Designing a minibinder for the UPF0235 protein GYA53_00815

The target is GYA53_00815, a bacterial protein of the UPF0235 family. Its binding site spans the N-terminal strand and a neighbouring surface of strands, loops and helix.

Target sequence: MRLEIRSVMAGKVEERKHERQIITVRVQPKSRQQQLIQLSATEFKARLKAAPDRGQANAELLALLADYLGLPPSRLTIIQGKTARTKLIEIKNTATPEKTS

Starting binder, 69 residues: GPPPSVIYLLISFKMLRKIVEAYENGKRKKGYEHLSRKELRLLKREYLRLRANGEDPPDILYEIRIINQ

Here is the predicted structure of the unmutated complex.
């Protein structure tokens, strides 16, 4: 049994500012229990409690991913598939300023 | 022989710390209950190495592969 590890966002400061990680998440809404499973380096499966209403399910997904990764939610953006079961999510090296009002 | 099994973790150093600290206290971090004692020992070794080398800013994201051979 051995462990391989690499920093996804390590590098020169300028490179870190522009570096991004994209993951794919397949979503199952209206589940009894919330669950997140990592299937590969870049693929996840998520069971969400929220109904398939895009606003509620997407908010739940981003919160679940942020908690799982150990990152603030502002590091995560759905960049494709906001209304689809399969979503592409960008994890940025720096927090995106968020307007909340 | 059979192909090695692989566990994938995409986590920040902050979450790696939480997983290891839970393990040190005889507990399992929620969402990571599937990790075996052998896997947790490897993660603890790597956590201590990263911390000792100053590779420990909490928001650094790591790709970790645990390969069972």
């Amino acid at each position: 049994m051995r462990l391989e590890i690499r920093s996804v966002m390590a590098g020169k400061v300028e490179e870190r500012k522009h570096e991004r990680q994209i993951i794919t998440v397949r979503v199952q809404p209206k589940s009894r229990q919330q669950q997140l499973i990592q299937l590969s380096a870049t693929e996840f499966k998520a069971r969400l409690k929220a109904a398939p209403d895009r606003g509620q399910a997407n908010a739940e997904l981003l919160a679940l991913l942020a908690d799982y990764l150990g990152l603030p939610p502002s590091r995560l953006t759905i960049i494709q598939g906001k209304t689809a079961r399969t979503k592409l999510i960008e994890i940025k090296n720096t927090a995106t300023p968020e307007k909340t009002s | 022989g059979p192909p090695p099994s692989v566990i994938y973790l995409l986590i920040s150093f902050k979450m790696l710390r939480k997983i290891v600290e839970a393990y040190e206290n005889g507990k399992r971090k929620k969402g990571y209950e599937h990790l075996s004692r052998k896997e947790l020992r490897l993660l603890k070794r790597e956590y201590l190495r990263l911390r000792a080398n100053g590779e420990d800013p909490p928001d650094i994201l790591y790709e970790i592969r645990i390969i069972n051979q």

Every structure and outcome here comes from prediction, and none has been measured. Each candidate applies its swaps to the template, the best design so far, and is compared with it.

1. What happens with I to F at position 11, L to K at 61 and N to M at 68? The candidate is expected to be a much weaker binder, with no reliable pose. In the template's second strand, L61 pairs backbones with target V8 and rests against V8, M9 and I91, probably a poor setting for a charge. I11 only grazes the target and N68 touches its M1, but neither swap can be cleared.

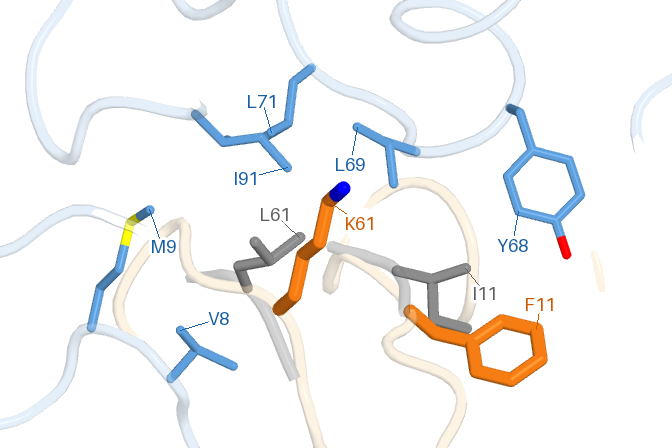
L to K at 61 and I to F at 11 overlaid on the template's pose near target V8, Y68 and I91, with old side chains gray, new ones orange and target residues blue. These views use one predicted model apiece and draw its polar contacts as dashes; some don't hold up in repeat predictions, and the text doesn't count them.

2. How does the binder fare with Y to N at position 8, E to L at 46 and E to D at 63? It comes out far behind in the prediction, without a credible pose. Y8, in the first strand, covers target Q38, S40 and A41, which a small asparagine may not manage. The other swaps alter the second helix's contact with target L3 and I5 and shorten the acid that pairs with target R6.

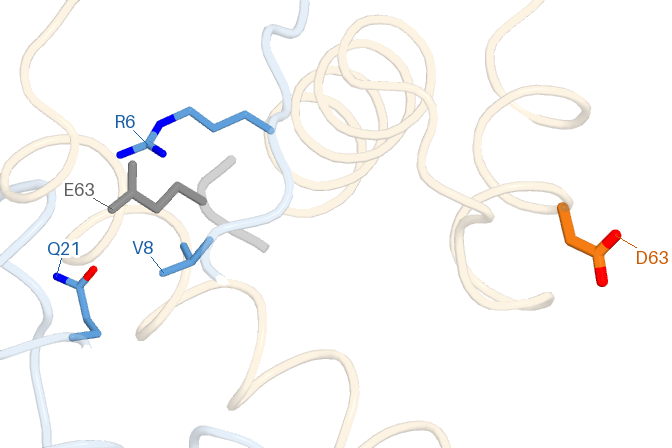
E to D at 63 overlaid on the template's pose beside target R6, V8 and Q21.

3. What about E to A at position 46, E to N at 63 and N to P at 68? These swaps are expected to help, and the candidate becomes the template. A46 still touches target L3, though not I5, and removing a charge beside these nonpolar residues may be useful. N63 gives up the salt bridge to target R6 but keeps the backbone hydrogen bond. P68 scarcely reaches target M1, which binder Q69 now contacts, and binder L61 adds target L71.

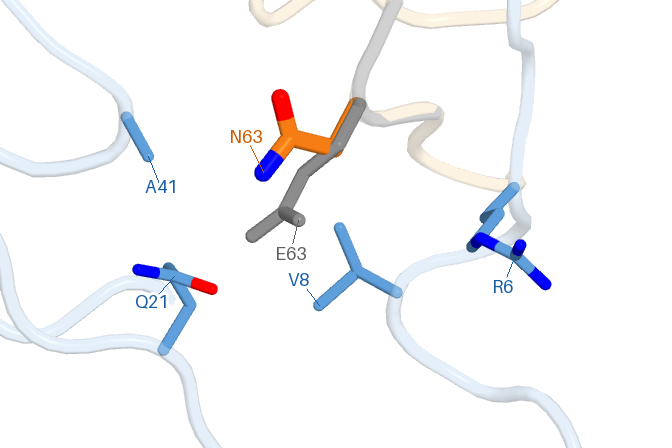
E to N at 63 beside target R6, V8 and Q21.

4. Where do A to E at position 46, I to E at 60 and N to E at 63 lead? The candidate comes out behind in the prediction. E46 regains target I5 and E63 restores the R6 salt bridge, while loop residue 60 trades packing on target M9 for contact with A10 and a hydrogen bond to S7. Stripping water from the added acids may cost more than these contacts return.

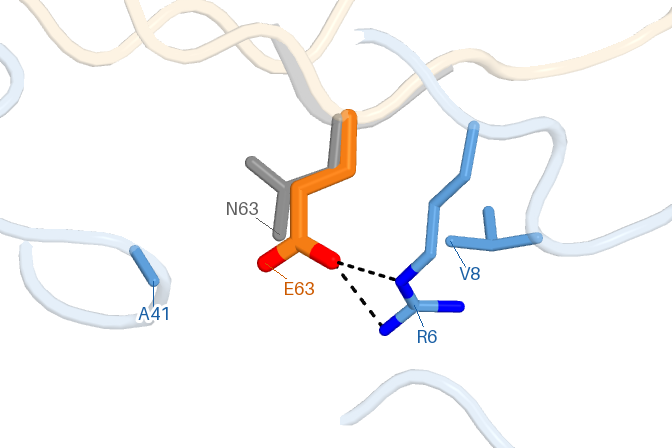
N to E at 63 beside target R6, V8 and A41.

5. What follows from M to K at position 15, G to N at 31 and E to P at 39? A stronger binder is expected, and it takes over as the template. In the first helix, M15 touched only target G70. K15 lies along target Y68, L69 and G70 and reaches D67 with a salt bridge and a hydrogen bond to its backbone. Loop residue N31 bonds to the target's L36 backbone and packs on Y68, while P39 retains M1. The new polar links plausibly outweigh the second helix's reduced contact with target R2 and L3.

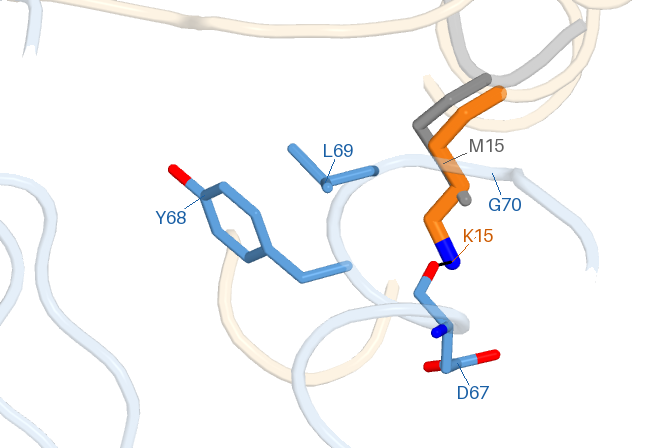
M to K at 15 beside target D67, Y68, L69 and G70.

6. What is the effect of Y to F at position 8, L to V at 10 and L to V at 61? The swaps are expected to hurt badly, and no dependable pose emerges. L10 reaches target F44 and L69, and L61 reaches V8, L71 and I91. Shorter valines may leave these hydrophobic surfaces poorly filled, though the lost hydroxyl at 8 could also matter.

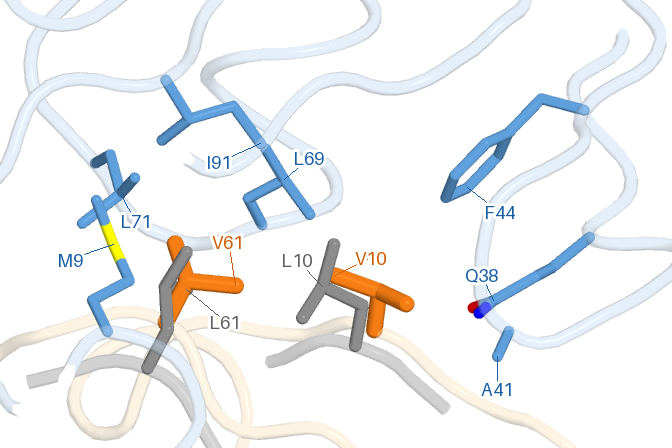
L to V at 61 and 10 overlaid on the template's pose near target F44, L69, L71 and I91.

7. How do L to S at position 61, I to E at 66 and I to E at 67 perform? They come out far behind in the prediction, with the pose unresolved. The second strand loses hydrophobic side chains that met target V8, L71 and I91 at one end and M1, R2 and E4 at the other. An acid at 67 might also repel target E4.

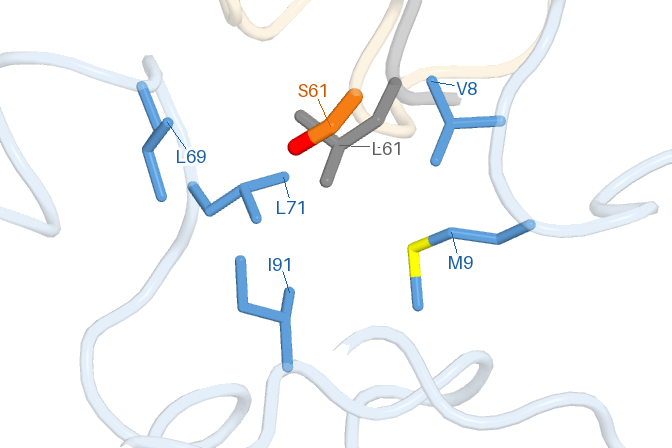
L to S at 61 overlaid on the template's pose near target V8, L71 and I91.

8. What comes of N to E at position 31, L to N at 61 and Q to E at 69? Much weaker binding is expected, and the prediction finds no trustworthy pose. Glutamate cannot donate N31's hydrogen bond to the target's L36 backbone, and asparagine at 61 would offer a polar group to a greasy patch. The part played by the terminal swap, beside target R2, is unclear.

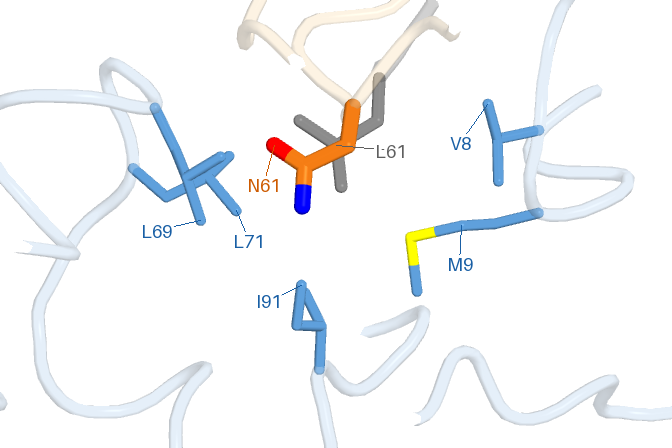
L to N at 61 overlaid on the template's pose near target V8, L71 and I91.

9. What if the swaps are L to W at position 9, Y to I at 32 and R to L at 49? They are expected to hurt greatly, leaving the pose uncertain. Loop residue Y32 lies against target Y68 and bonds to its backbone, so losing the ring may matter. L9 only brushes target Q38 and R49 has no lasting contact, so the contacts say little about those swaps.

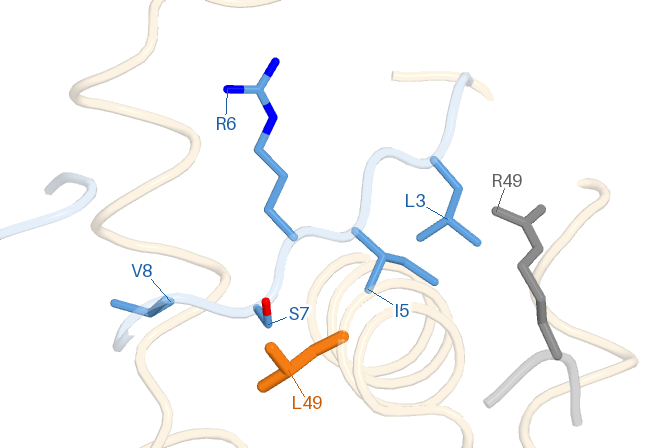
R to L at 49 overlaid on the template's pose near target L3, I5 and S7.

10. What results from Y to F at position 23, K to L at 29 and Y to F at 32? This candidate comes out ahead in the prediction and becomes the template. F32 loses the hydrogen bond but stays against target Y68, suggesting that the hydroxyl is dispensable. Positions 23 and 29 make no persistent contact before or after. In the second helix, L42 regains target R2 and L3 and L43 regains L3, while A46 and L50 leave I5. The gain may therefore be indirect.

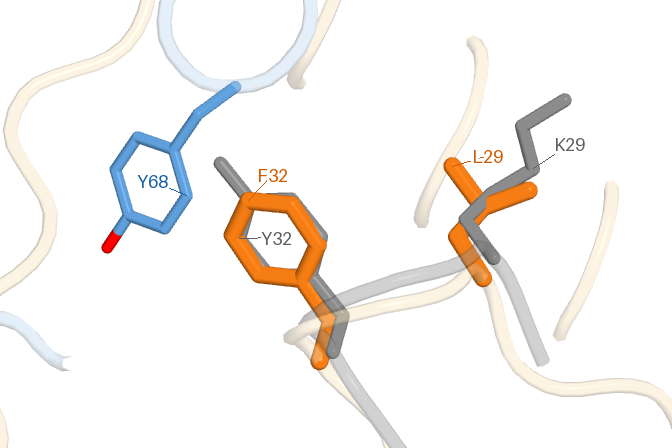
Y to F at 32 and K to L at 29, shown with target Y68.

11. How does the prediction respond to N to R at position 31, N to E at 63 and R to K at 65? It puts the candidate far behind, with no convincing pose. The swaps disturb N31's bond to target L36, return an acid to the position facing R6, and replace the arginine that forms a salt bridge with target E4. This result alone cannot separate them.

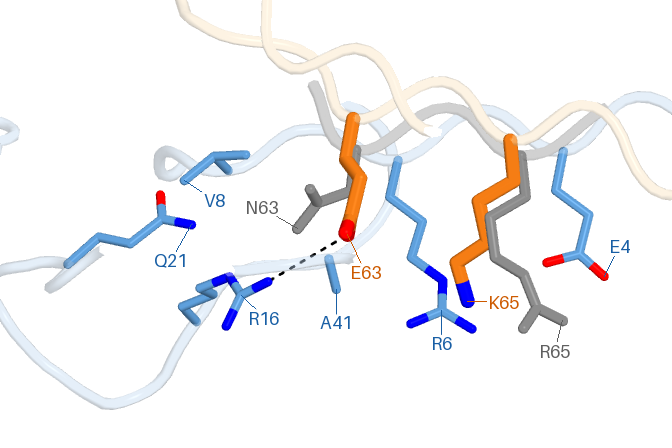
N to E at 63 and R to K at 65 overlaid on the template's pose near target E4, R6 and V8.

12. What about N to R at position 31, Y to F at 62 and R to K at 65? Predicted binding is about level, so the template stays. R31 moves to target Q34 and L64, and F62 keeps I5 and S7. K65 retains backbone pairing with target E4 without the salt bridge, and binder K15 loses its bridge to D67. Since the swaps at 31 and 65 are tolerated here, suspicion in candidate 11 falls on E63, at least in that combination.

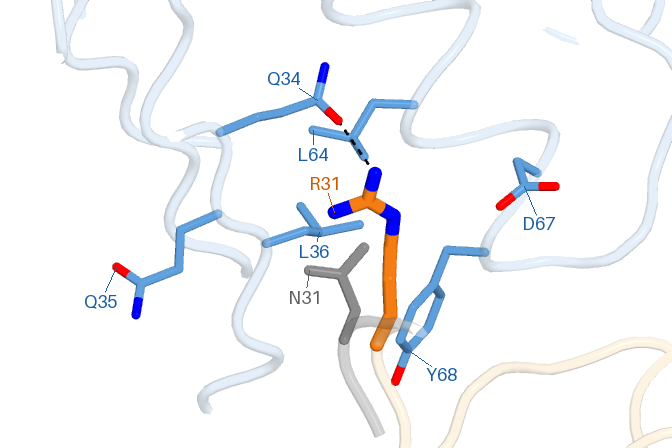
N to R at 31 near target Q34, L36, L64 and Y68.

13. What happens with L to Y at position 9, D to M at 59 and L to Q at 61? A far weaker binder is expected. Y9 gains a backbone hydrogen bond to target Q38, but loop residue 59 exchanges its salt bridge and hydrogen bond with target R75 for packing on L69 and L71. Q61 leaves those leucines and I91 for Q38 and A41 and no longer pairs backbones with V8. Binder L10 also loses target F44, so the hydrophobic anchoring appears to loosen.

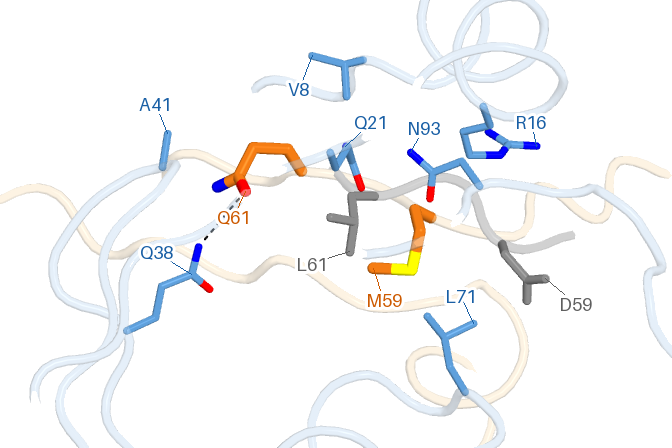
L to Q at 61 and D to M at 59, with the old binder overlaid on the new pose, near target V8, Q38, A41 and L71.

14. Where do N to S at position 31, P to A at 39 and N to S at 63 leave the design? Little change is expected, and the template is kept. S31 holds target Y68 but drops L36, A39 hardly reaches M1, and S63 preserves backbone pairing with R6. Small neutral side chains seem adequate at these positions.

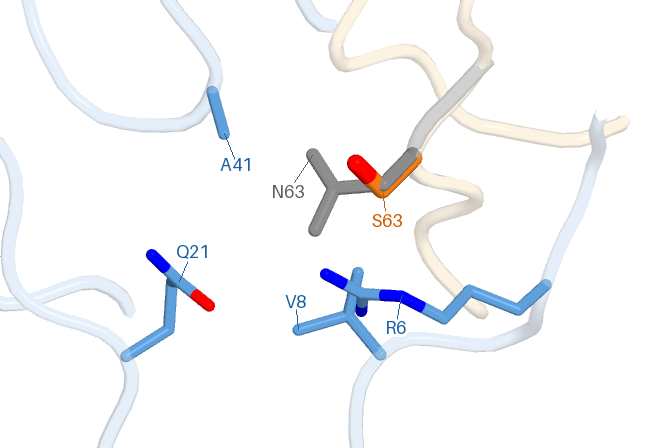
N to S at 63 beside target R6, V8 and Q21.

15. What is the result of I to W at position 11, S to L at 12 and N to D at 63? The set is expected to hurt severely, and no pose is well supported. S12, in the first strand, pairs backbones with target L69 and also hydrogen-bonds to the L69 and G70 backbone through its side chain. Leucine lacks that hydroxyl and may crowd the site. The bulky W11 and acidic D63 could contribute too.

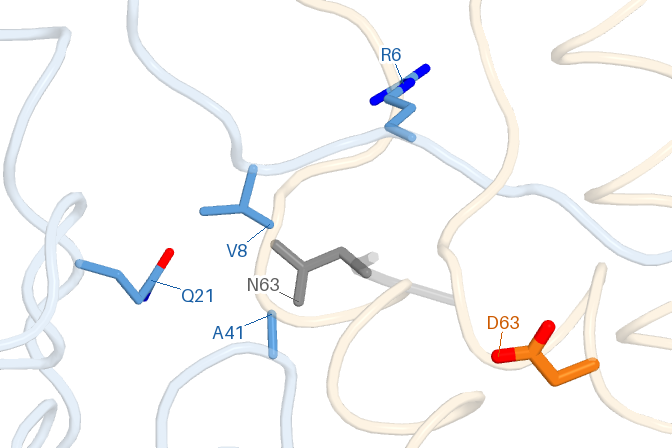
N to D at 63 overlaid on the template's pose beside target R6, V8 and Q21.

16. How do F to H at position 32, L to M at 61 and Y to V at 62 fare? The candidate falls far behind in the prediction. H32 stays on target Y68 and adds a bond to its backbone. M61 keeps V8 pairing and gains target M9 but loses I91, and V62 keeps I5 but loses S7. Binder Y8, S12 and K15 also shed packing, and new hydrogen bonds elsewhere apparently fail to compensate.

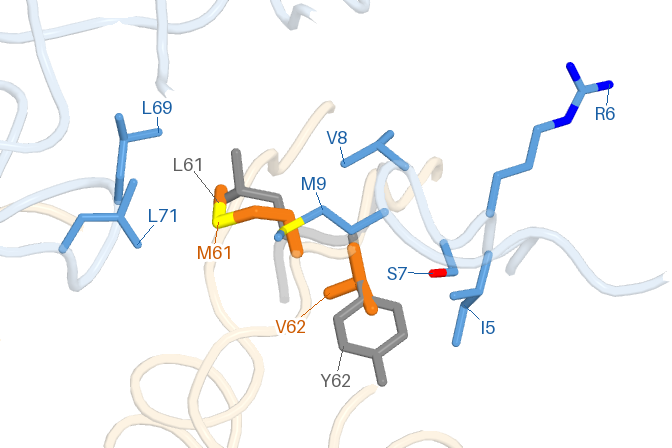
L to M at 61 and Y to V at 62 near target I5, S7, V8 and L71.

17. What follows from L to V at position 42, A to K at 46 and I to A at 66? Binding is expected to be much weaker. In the template, these residues together cover target M1, R2 and L3. Now the binder shifts, leaving them only glancing contacts with target A10 or V13, and L61 loses backbone pairing with V8. Smaller side chains and a new charge probably undo the grip on the target's N-terminus.

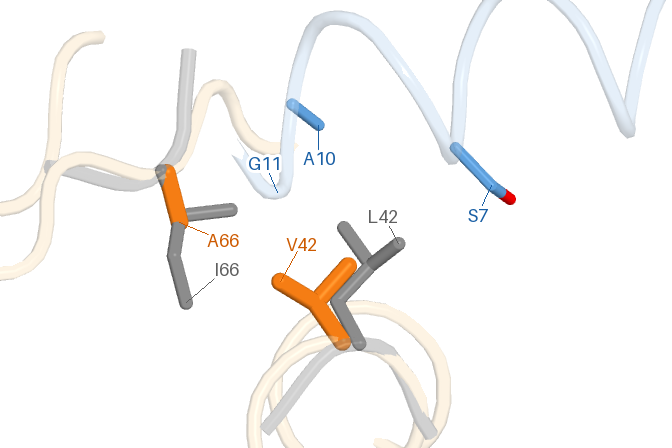
L to V at 42 and I to A at 66, with the old binder overlaid on the new pose, near target S7, A10 and G11.

18. What is the effect of F to Y at position 32, Y to F at 62 and N to E at 63? The candidate is expected to be a weaker binder. Y32 recovers its bond to the target's Y68 backbone, F62 keeps I5 and S7, and E63 forms the R6 salt bridge, while binder D59 loses its bridge to R75. F62 was tolerated in candidate 12, which points toward the swaps at 32 or 63.

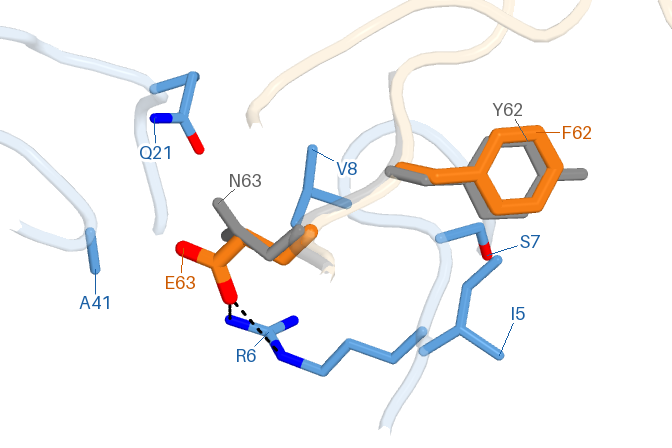
N to E at 63 and Y to F at 62 near target I5, R6, S7 and V8.

The best design is candidate 10, which also carries the swaps of candidates 3 and 5. It comes out far ahead of the starting binder in the prediction, with a confidently modelled interface.

Final sequence: GPPPSVIYLLISFKKLRKIVEAFENGKRLKNFEHLSRKPLRLLKRAYLRLRANGEDPPDILYNIRIIPQ

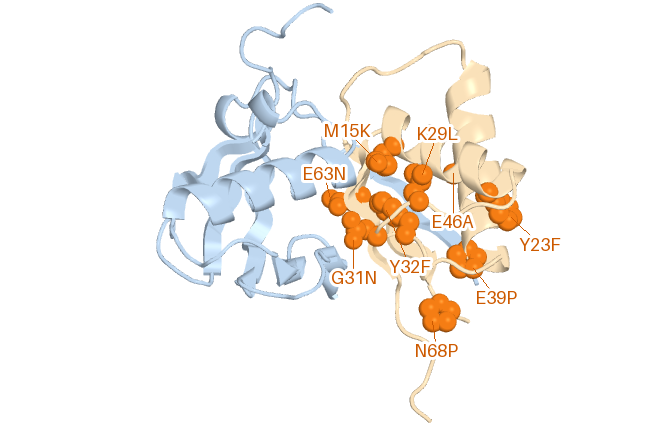
The final complex, with the target pale blue, the binder pale orange and side chains that differ from the start shown as orange spheres.

Because the swaps came in groups, preferences at single positions remain inferences. The predictions favor a binder strand whose positions 61, 63, 65 and 67 pair backbones with target V8, R6, E4 and R2. They favor leucine at 61, against target V8, L69, L71 and I91, since every candidate replacing it fell far behind, even with methionine. An aromatic ring suits 62, and hydrophobic L42, L43, I64 and I66, with a small A46, suit the target's M1 to I5 stretch.

On the neighbouring surface, the predictions favor Y8 over target Q38 to A41, L10 against F44 and L69, and a small hydrogen-bonding S12 at the L69 and G70 backbone. They also favor K15 toward target D67, phenylalanine at 32 against Y68, and D59 near R75, while positions 31 and 39 allow some variety. The changes to avoid are shrinking the hydrophobic anchors, making them polar, and placing an acid at 63, where neutral asparagine or serine fares better even though glutamate can form a salt bridge with target R6.